# Mutations in a minibinder designed against uridylate kinase

The target is uridylate kinase from Pseudomonadota, the enzyme that phosphorylates UMP to UDP. Its binding site combines helices, which present both nonpolar and charged side chains, with loops, one of which carries a pair of aromatic residues.

Target sequence: MLKYPRIMLKLSGEALMGDSTESVDPGTVEFIINQVKEILAQGVRVGVVIGGGNFFRGLSGSDRLGIQRANADFMGMLATAMNGILLRDAFNARGIPSKVYSAFPIGNIIKGYNRDSAVKRISDGDVVIFVGGVGSPYFTTDSGAALRAIEMNCDLLIKATKVDGVYDKDPKKYADAVRYDRLTFDDAISQNLGVMDMAAFALCRENDMNINVCSIFKPGSLLRVVSGEDEGTLVYCK

Starting binder sequence: DPERSAELIELQVEYLRLQLRITSGDFTPEERERFFDVARRIGRVGEGDDEEAILEYARASALWFLRVQLENRLERQ

Here is the predicted structure of the unmutated complex.
Amino acid sequence: MLKYPRIMLKLSGEALMGDSTESVDPGTVEFIINQVKEILAQGVRVGVVIGGGNFFRGLSGSDRLGIQRANADFMGMLATAMNGILLRDAFNARGIPSKVYSAFPIGNIIKGYNRDSAVKRISDGDVVIFVGGVGSPYFTTDSGAALRAIEMNCDLLIKATKVDGVYDKDPKKYADAVRYDRLTFDDAISQNLGVMDMAAFALCRENDMNINVCSIFKPGSLLRVVSGEDEGTLVYCK
Amino acid sequence: DPERSAELIELQVEYLRLQLRITSGDFTPEERERFFDVARRIGRVGEGDDEEAILEYARASALWFLRVQLENRLERQ
Repeated sequence: MLKYPRIMLKLSGEALMGDSTESVDPGTVEFIINQVKEILAQGVRVGVVIGGGNFFRGLSGSDRLGIQRANADFMGMLATAMNGILLRDAFNARGIPSKVYSAFPIGNIIKGYNRDSAVKRISDGDVVIFVGGVGSPYFTTDSGAALRAIEMNCDLLIKATKVDGVYDKDPKKYADAVRYDRLTFDDAISQNLGVMDMAAFALCRENDMNINVCSIFKPGSLLRVVSGEDEGTLVYCK
Repeated sequence: DPERSAELIELQVEYLRLQLRITSGDFTPEERERFFDVARRIGRVGEGDDEEAILEYARASALWFLRVQLENRLERQ
């Protein structure tokens, strides 16, 4: 039984690297696609927001070169576009119809985001991939994910992380860190837990967009999430 | 500066709200002007007092977004 028939999956660009130092690990990409395939088979509709950190992590010494912050952010947004093309082709090559939209048009390579067109694609069962973040410097891919989740009328935003949920303290530093199974937006803010950037988080809160923070690198994790089973941390409105 | 950080977050939230409003369809000239104004204010926090950089930011972000949304409205015919 499905609890969340339509979801937005936010992936970092680094997620495509897996454990390798290469920008893209094909085995990791195949694993992610297979998880998405599992929930598509249950009738779940899927959008994907993809980051760019595997291709661009900020230029070392960019301040010395005189690179304006806004243009460094545009470089990051272009890196997301590289991943969007890759994922679209990887889905299609495996018989999973997929389309990609960019928050700002990239010539004839990636069409500009059109909400009505994207809603139709996701409703028809295409995996719809969103790149370019918000389309503006000084925002994060988390902000882009919040926008697209709300605009696609998603039932849940799934933020895929290496850590398998939201903890009371850094589990990589503290062996006694405890994961929240459920957490309200207000509690996350009051405890300064850093679920996502504050503007994205505030937007989700005021639009009743629940967020599930989990690792998708556990087999069956996406299926458990969309079925309403406990997986990672559910951040919800009261 | 905590006050400047809080100001940027508030501007970012307002920018995102306006994008949601504008993307939904029938946005007004007043909403377009407010969106551009919020973009300029974000640019001022991020770029400082360089008016050319602020305008370049607002053009590359808010005006670009508005153009895409105008084109989307024309496709609805």

The binder has 77 residues in three helices. Helix 1 lies across the target's Phe139, Leu147, Ala199 and Leu203, helix 2 meets the target's Tyr138, and helix 3 reaches toward the target's Pro105 and Asn114. All structures and binding effects described here are computed, and none is an experimental measurement. Each mutant is made from, and compared with, the working design, meaning the highest-ranked sequence up to that point.

## G46V

G46V is predicted to strengthen binding. In helix 2, Gly46 offers only a backbone hydrogen bond to the target's Tyr138, whereas valine packs against that residue. Nonpolar contact with the aromatic ring plausibly outweighs the lost bond, although contacts also shift elsewhere, including a new hydrogen bond from binder Thr23 to target Glu151. This mutant becomes the working design.

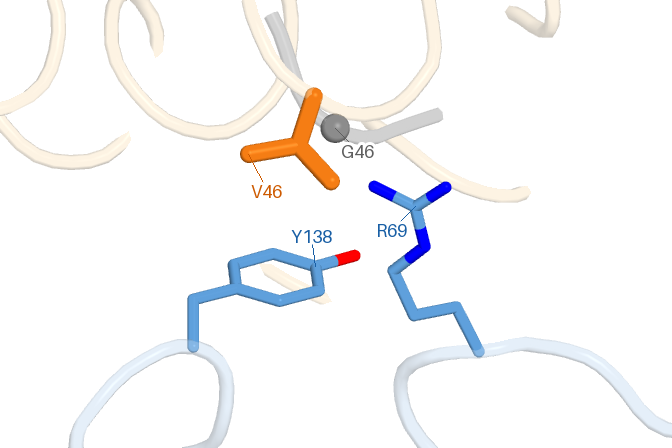
G46V beside the target's Arg69 and Tyr138, with the old side chain in gray, the new one in orange and target residues in blue. Dashes in these pictures mark polar contacts in a single prediction; a bond that most other predictions lack is treated as absent in the text.

## Y15W

The Y15W mutant ranks lower. Tyr15, in helix 1, hydrogen-bonds to the target's Ser136 and rests against its Phe139. Tryptophan packs against both but makes no hydrogen bond. The missing hydroxyl or the bulkier ring may be responsible, and tyrosine stays.

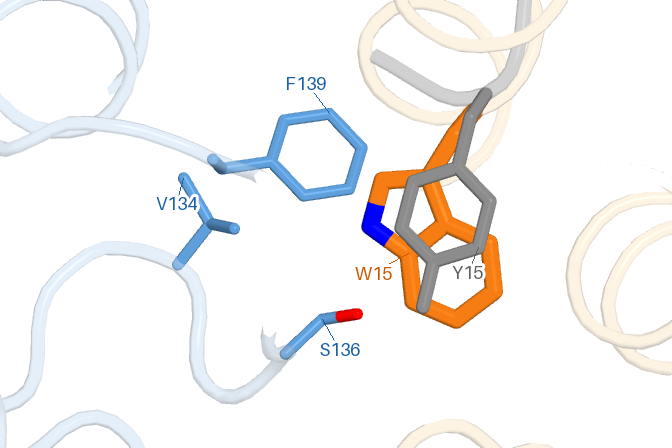
Y15W with the target's Val134, Ser136 and Phe139.

## Q19F and S24W

Computed binding goes down sharply when Q19F and S24W are combined in helix 1. Gln19 hydrogen-bonds to the backbone of the target's Val134 and lies against its Leu147; phenylalanine keeps only the Leu147 contact. Ser24 just grazes the target's Arg115, while tryptophan packs against Arg115 and Ile150.

The added contact evidently does not compensate. Leaving a backbone polar group without its partner could be costly, but the two mutations cannot be separated here, and neither is kept.

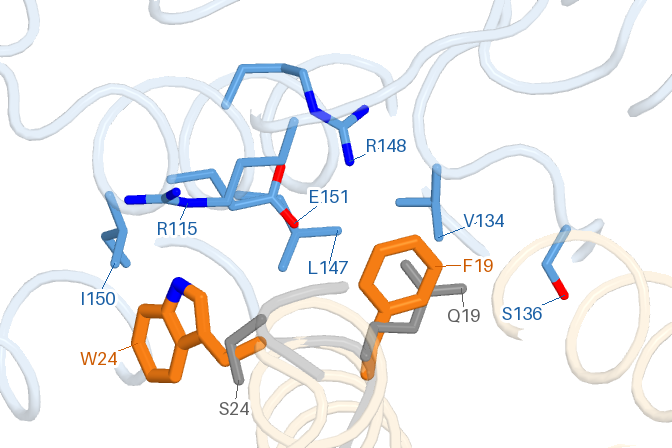
Q19F and S24W with target residues including Arg115, Val134, Leu147 and Ile150.

## L16E

L16E is predicted to be very harmful. Leu16 sits in the middle of helix 1, in a pocket formed by the target's Phe139, Ser143, Leu147, Ala199 and Leu203. Glutamate hydrogen-bonds to Ser143 but loses Leu147 and Ala199. That bond probably cannot repay the cost of removing water from a carboxylate in such nonpolar surroundings. The mutation is discarded.

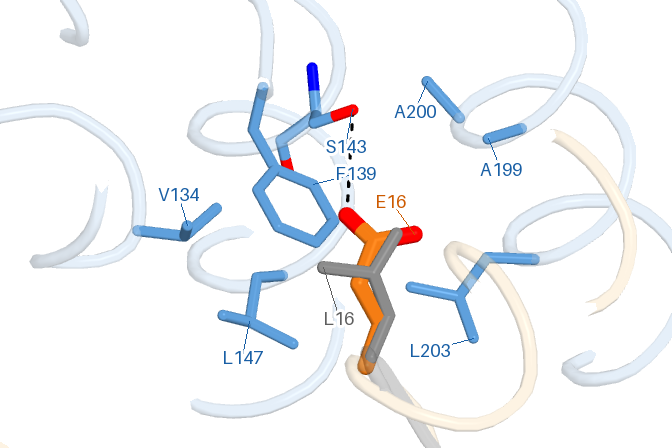
L16E among target residues including Phe139, Ser143, Leu147, Ala199 and Leu203.

## L16M and E71A

Together, L16M and E71A leave predicted binding about the same. Methionine, flexible and nonpolar, reaches the same pocket residues as leucine. In helix 3, Glu71 lies against the target's Gly112, whereas alanine only brushes its Tyr113 and Asn114. The pocket appears to accept methionine and the Gly112 contact seems dispensable, though opposing effects could cancel. The working design is unchanged.

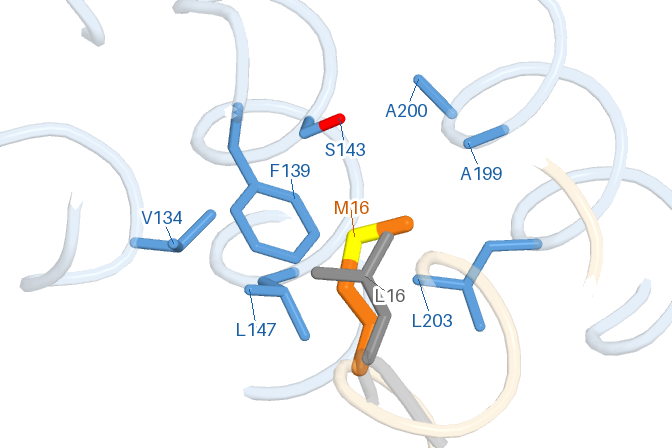
L16M with target residues including Phe139, Leu147, Ala199 and Leu203.

## I42R

I42R gives a poorer predicted binder. Ile42, in helix 2, packs against the target's Tyr138, but arginine contacts Phe139 instead. Binder Glu47 also loses its hydrogen bond and packing with Tyr138. The long, charged side chain seems to disturb how this helix holds the tyrosine, and isoleucine is retained.

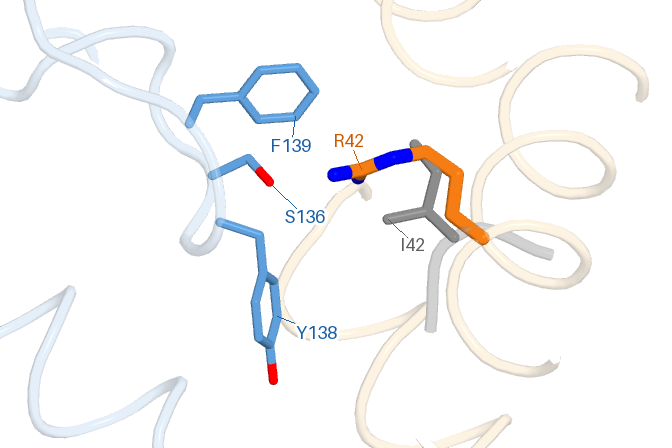
I42R near the target's Ser136, Tyr138 and Phe139.

## E47D

The E47D mutant ranks about level with the working design. Like glutamate, the shorter aspartate at this helix 2 position both hydrogen-bonds to and packs against the target's Tyr138. Either carboxylate appears to serve, and Glu47 remains.

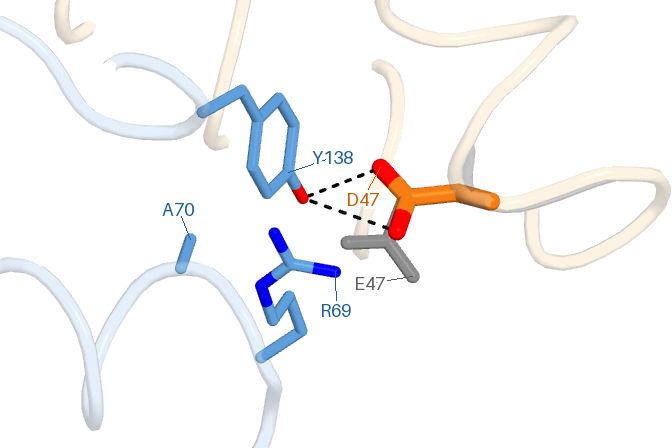
E47D with the target's Arg69, Ala70 and Tyr138.

## L16I

L16I is predicted to weaken binding. Isoleucine preserves leucine's contacts with the target's Phe139, Ala199 and Leu203 but misses Ser143 and Leu147. Because it branches close to the backbone, it probably fills the pocket less well than leucine or methionine. Nonpolar character alone seems insufficient, and the mutation is dropped.

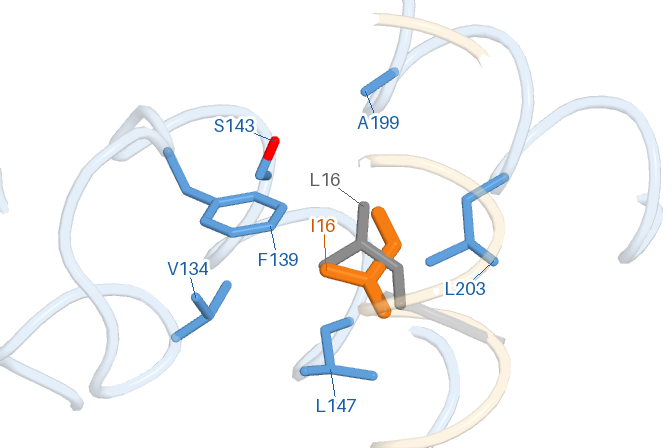
L16I among target residues including Phe139, Ser143, Leu147 and Leu203.

## Q19R

With Q19R, computed binding hardly changes. Arginine preserves the hydrogen bond from Gln19 to the backbone of the target's Val134. It exchanges packing on Leu147 for packing on Val134 and brings a positive charge near the target's Arg148. The tolerance suggests that donating this hydrogen bond matters more than the identity of the donor. Gln19 stays in the working design.

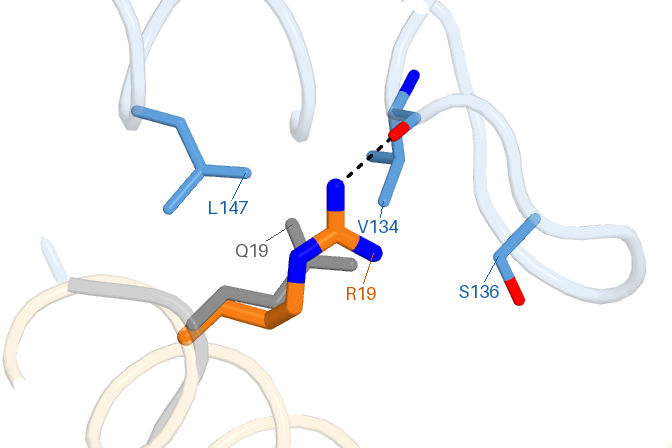
Q19R beside the target's Val134, Ser136 and Leu147.

## V13D

The V13D mutant ranks far lower. Val13, in helix 1, sits against the target's Ala199. Aspartate gives up this contact and places a negative charge near the target's Glu206. Lost nonpolar packing and charge repulsion probably act together, and valine is kept.

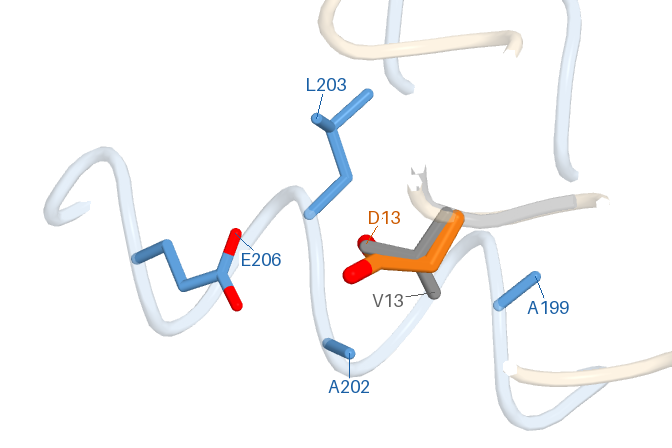
V13D with the target's Ala199, Ala202, Leu203 and Glu206.

## L16M and W64V

Pairing L16M with W64V produces a better predicted binder. Methionine again matches the pocket contacts of leucine. In helix 3, Trp64 hydrogen-bonds to the backbone of the target's Val134 and packs against its Gly135, whereas valine only skims the target's Phe104 and Pro105. Elsewhere, binder Thr23 gains packing against target Tyr113 and Glu151, and binder Tyr15 trades its hydrogen bond to target Ser136 for packing.

The contacts at the mutated positions do not explain the gain. Removing the large ring may let the binder settle differently, and the neutral result for L16M with E71A hints at a role for W64V, but neither mutation is tested alone. Both enter the working design.

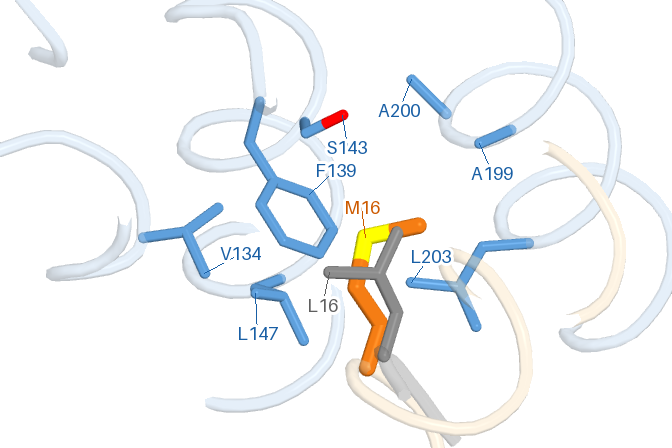
L16M among target residues including Phe139, Ser143, Leu147 and Leu203.

## S24A and G43T

S24A with G43T is predicted to be harmless, with no clear benefit. Alanine, like Ser24, is at the margin of the target's Arg115. In helix 2, threonine packs against the target's Tyr138, which Gly43 scarcely reaches. Further contact with this ring is thus not necessarily rewarded, and neither mutation is adopted.

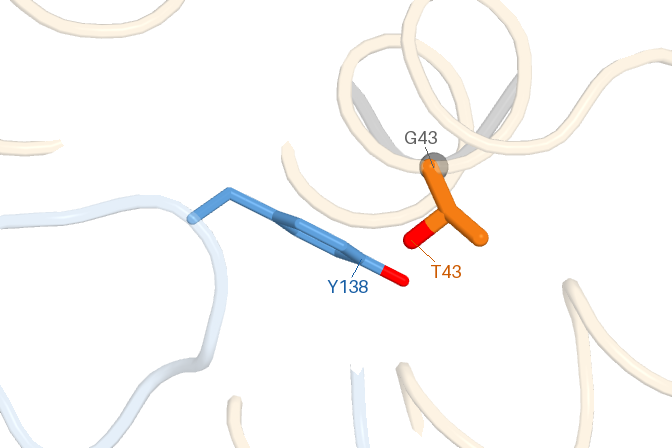
G43T next to the target's Tyr138.

## I9V and A53I

Computed binding goes down for I9V with A53I. Valine at position 9 of helix 1 retains isoleucine's contacts with the target's Met198 and Ala199. In helix 3, Ala53 has no consistent target contact, and isoleucine only grazes the target's Gln68. Binder Ser61 loses contact with target Phe74, but these small differences do not clearly account for the result. Both mutations are set aside.

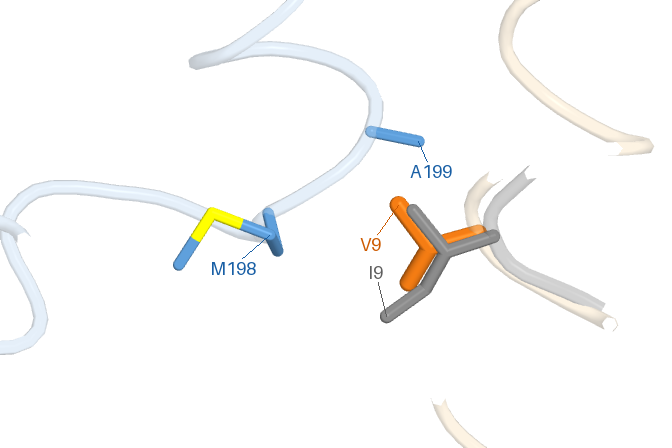
I9V with the target's Met198 and Ala199.

## R17H

R17H has little effect on predicted binding. Arg17, in helix 1, forms a salt bridge with the target's Glu206. Histidine replaces it with a hydrogen bond to the same residue and adds packing against the target's Leu203. A full positive charge therefore seems unnecessary here. The working design keeps Arg17.

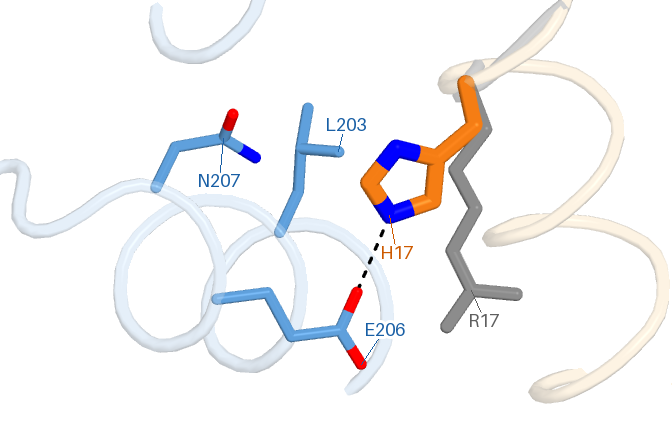
R17H near the target's Leu203, Glu206 and Asn207.

## S61N and V68D

The combination of S61N and V68D, both in helix 3, is predicted to be harmful. Ser61 contacts the target's Phe74 and Ser136, while asparagine exchanges Phe74 for Pro137. Val68 packs against the target's Pro105 and Gly112, and aspartate keeps only Pro105. Binder Ala60 also leaves target Phe74, and binder Asn72 loses its hydrogen bond to target Asn114.

A carboxylate is likely a poor neighbor for a proline ring, but either mutation could be shifting the helix. Neither is carried forward.

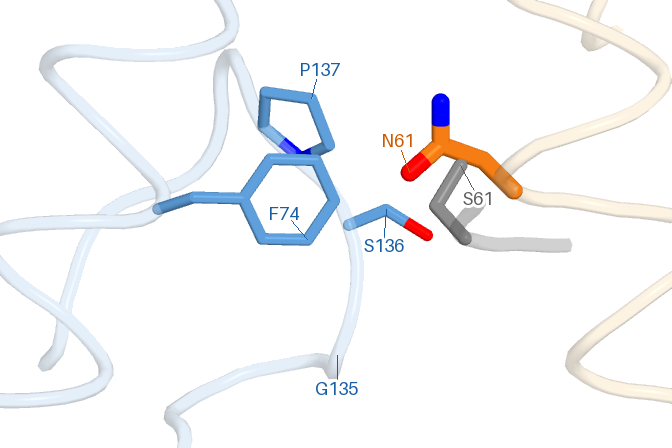
S61N with the target's Phe74, Gly135, Ser136 and Pro137.

## Q19F and Q69E

Q19F with Q69E is predicted to weaken binding greatly. Phenylalanine again lies against the target's Leu147 without the hydrogen bond to Val134. In helix 3, Gln69 hydrogen-bonds to the backbone of the target's Tyr113, whereas glutamate has no lasting target contact.

Both mutants containing Phe19 fall steeply, while Arg19 is tolerated, which is consistent with a need for a hydrogen-bond donor at this position. Q19F is never tested alone, however, and Q69E removes a hydrogen bond of its own. The pair is rejected.

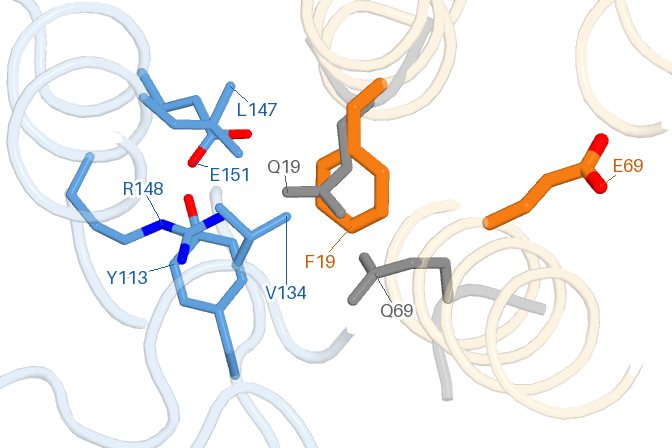
Q19F and Q69E with target residues including Tyr113, Val134 and Leu147.

## T23S and R41E

The mutant carrying T23S and R41E ranks about the same. Thr23, in helix 1, packs against the target's Tyr113, Arg115 and Glu151 and hydrogen-bonds to the latter two. Serine keeps only the bond to Glu151. Position 41, in helix 2, has no regular target contact as either arginine or glutamate. A small hydroxyl side chain may suffice at position 23, although new contacts along helix 3 could be compensating. Neither mutation is kept.

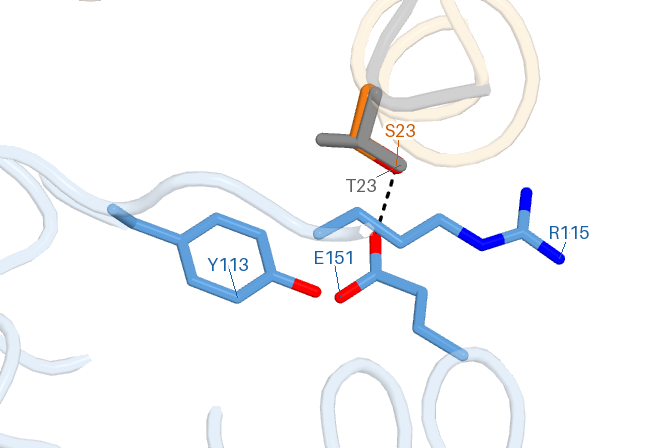
T23S with the target's Tyr113, Arg115 and Glu151.

## S24A

On its own, S24A is predicted to be neutral. Serine and alanine both make only glancing contact with the target's Arg115, so the hydroxyl appears to contribute little. Ser24 is retained.

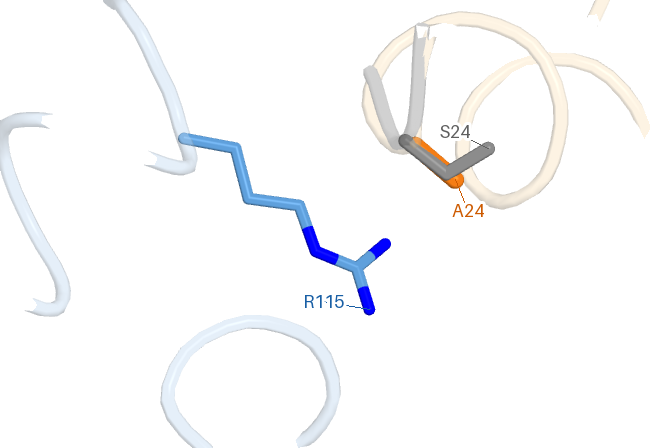
S24A beside the target's Arg115.

## The final design

The highest-ranked design carries G46V, L16M and W64V. It is a better predicted binder than the starting sequence, and its interface is modelled with confidence.

Final binder sequence: DPERSAELIELQVEYMRLQLRITSGDFTPEERERFFDVARRIGRVVEGDDEEAILEYARASALVFLRVQLENRLERQ

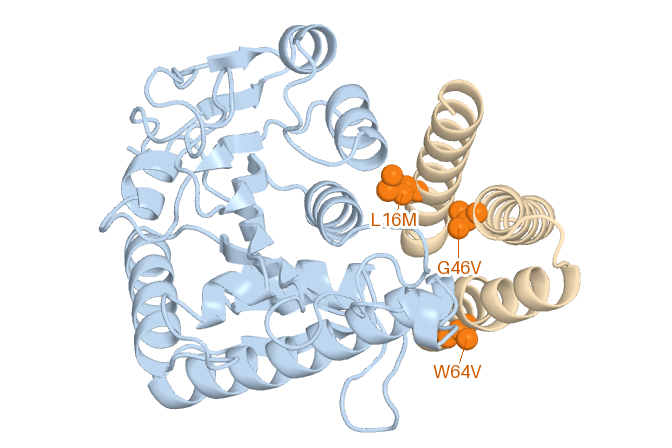
The final complex, with the target in pale blue, the binder in pale orange and side chains that differ from the start as orange spheres.

## What the predictions favor at this site

On helix 1, the predictions favor a nonpolar core flanked by polar contacts. Binder position 16 suits leucine or methionine, which span the target's pocket from Phe139 to Leu147 and Leu203, and position 13 suits valine against the target's Ala199. Glutamine or arginine at position 19 supplies a donor to the target's Val134 backbone. Tyrosine is preferred to tryptophan at position 15, and either arginine or histidine at position 17 can engage the target's Glu206.

On helix 2, the favored arrangement surrounds the target's Tyr138 with Ile42, Val46 and an acidic residue at position 47. On helix 3, the best design has valine at positions 64 and 68, serine at 61 and glutamine at 69, although the evidence for each comes only from paired mutations.

The clearest things to avoid are acidic side chains at positions 13 and 16 and, with less certainty, phenylalanine at 19. Isoleucine at 16 and arginine at 42 carry smaller predicted penalties. Throughout, chemistry and shape that match the local target surface appear to matter more than added bulk or extra contacts.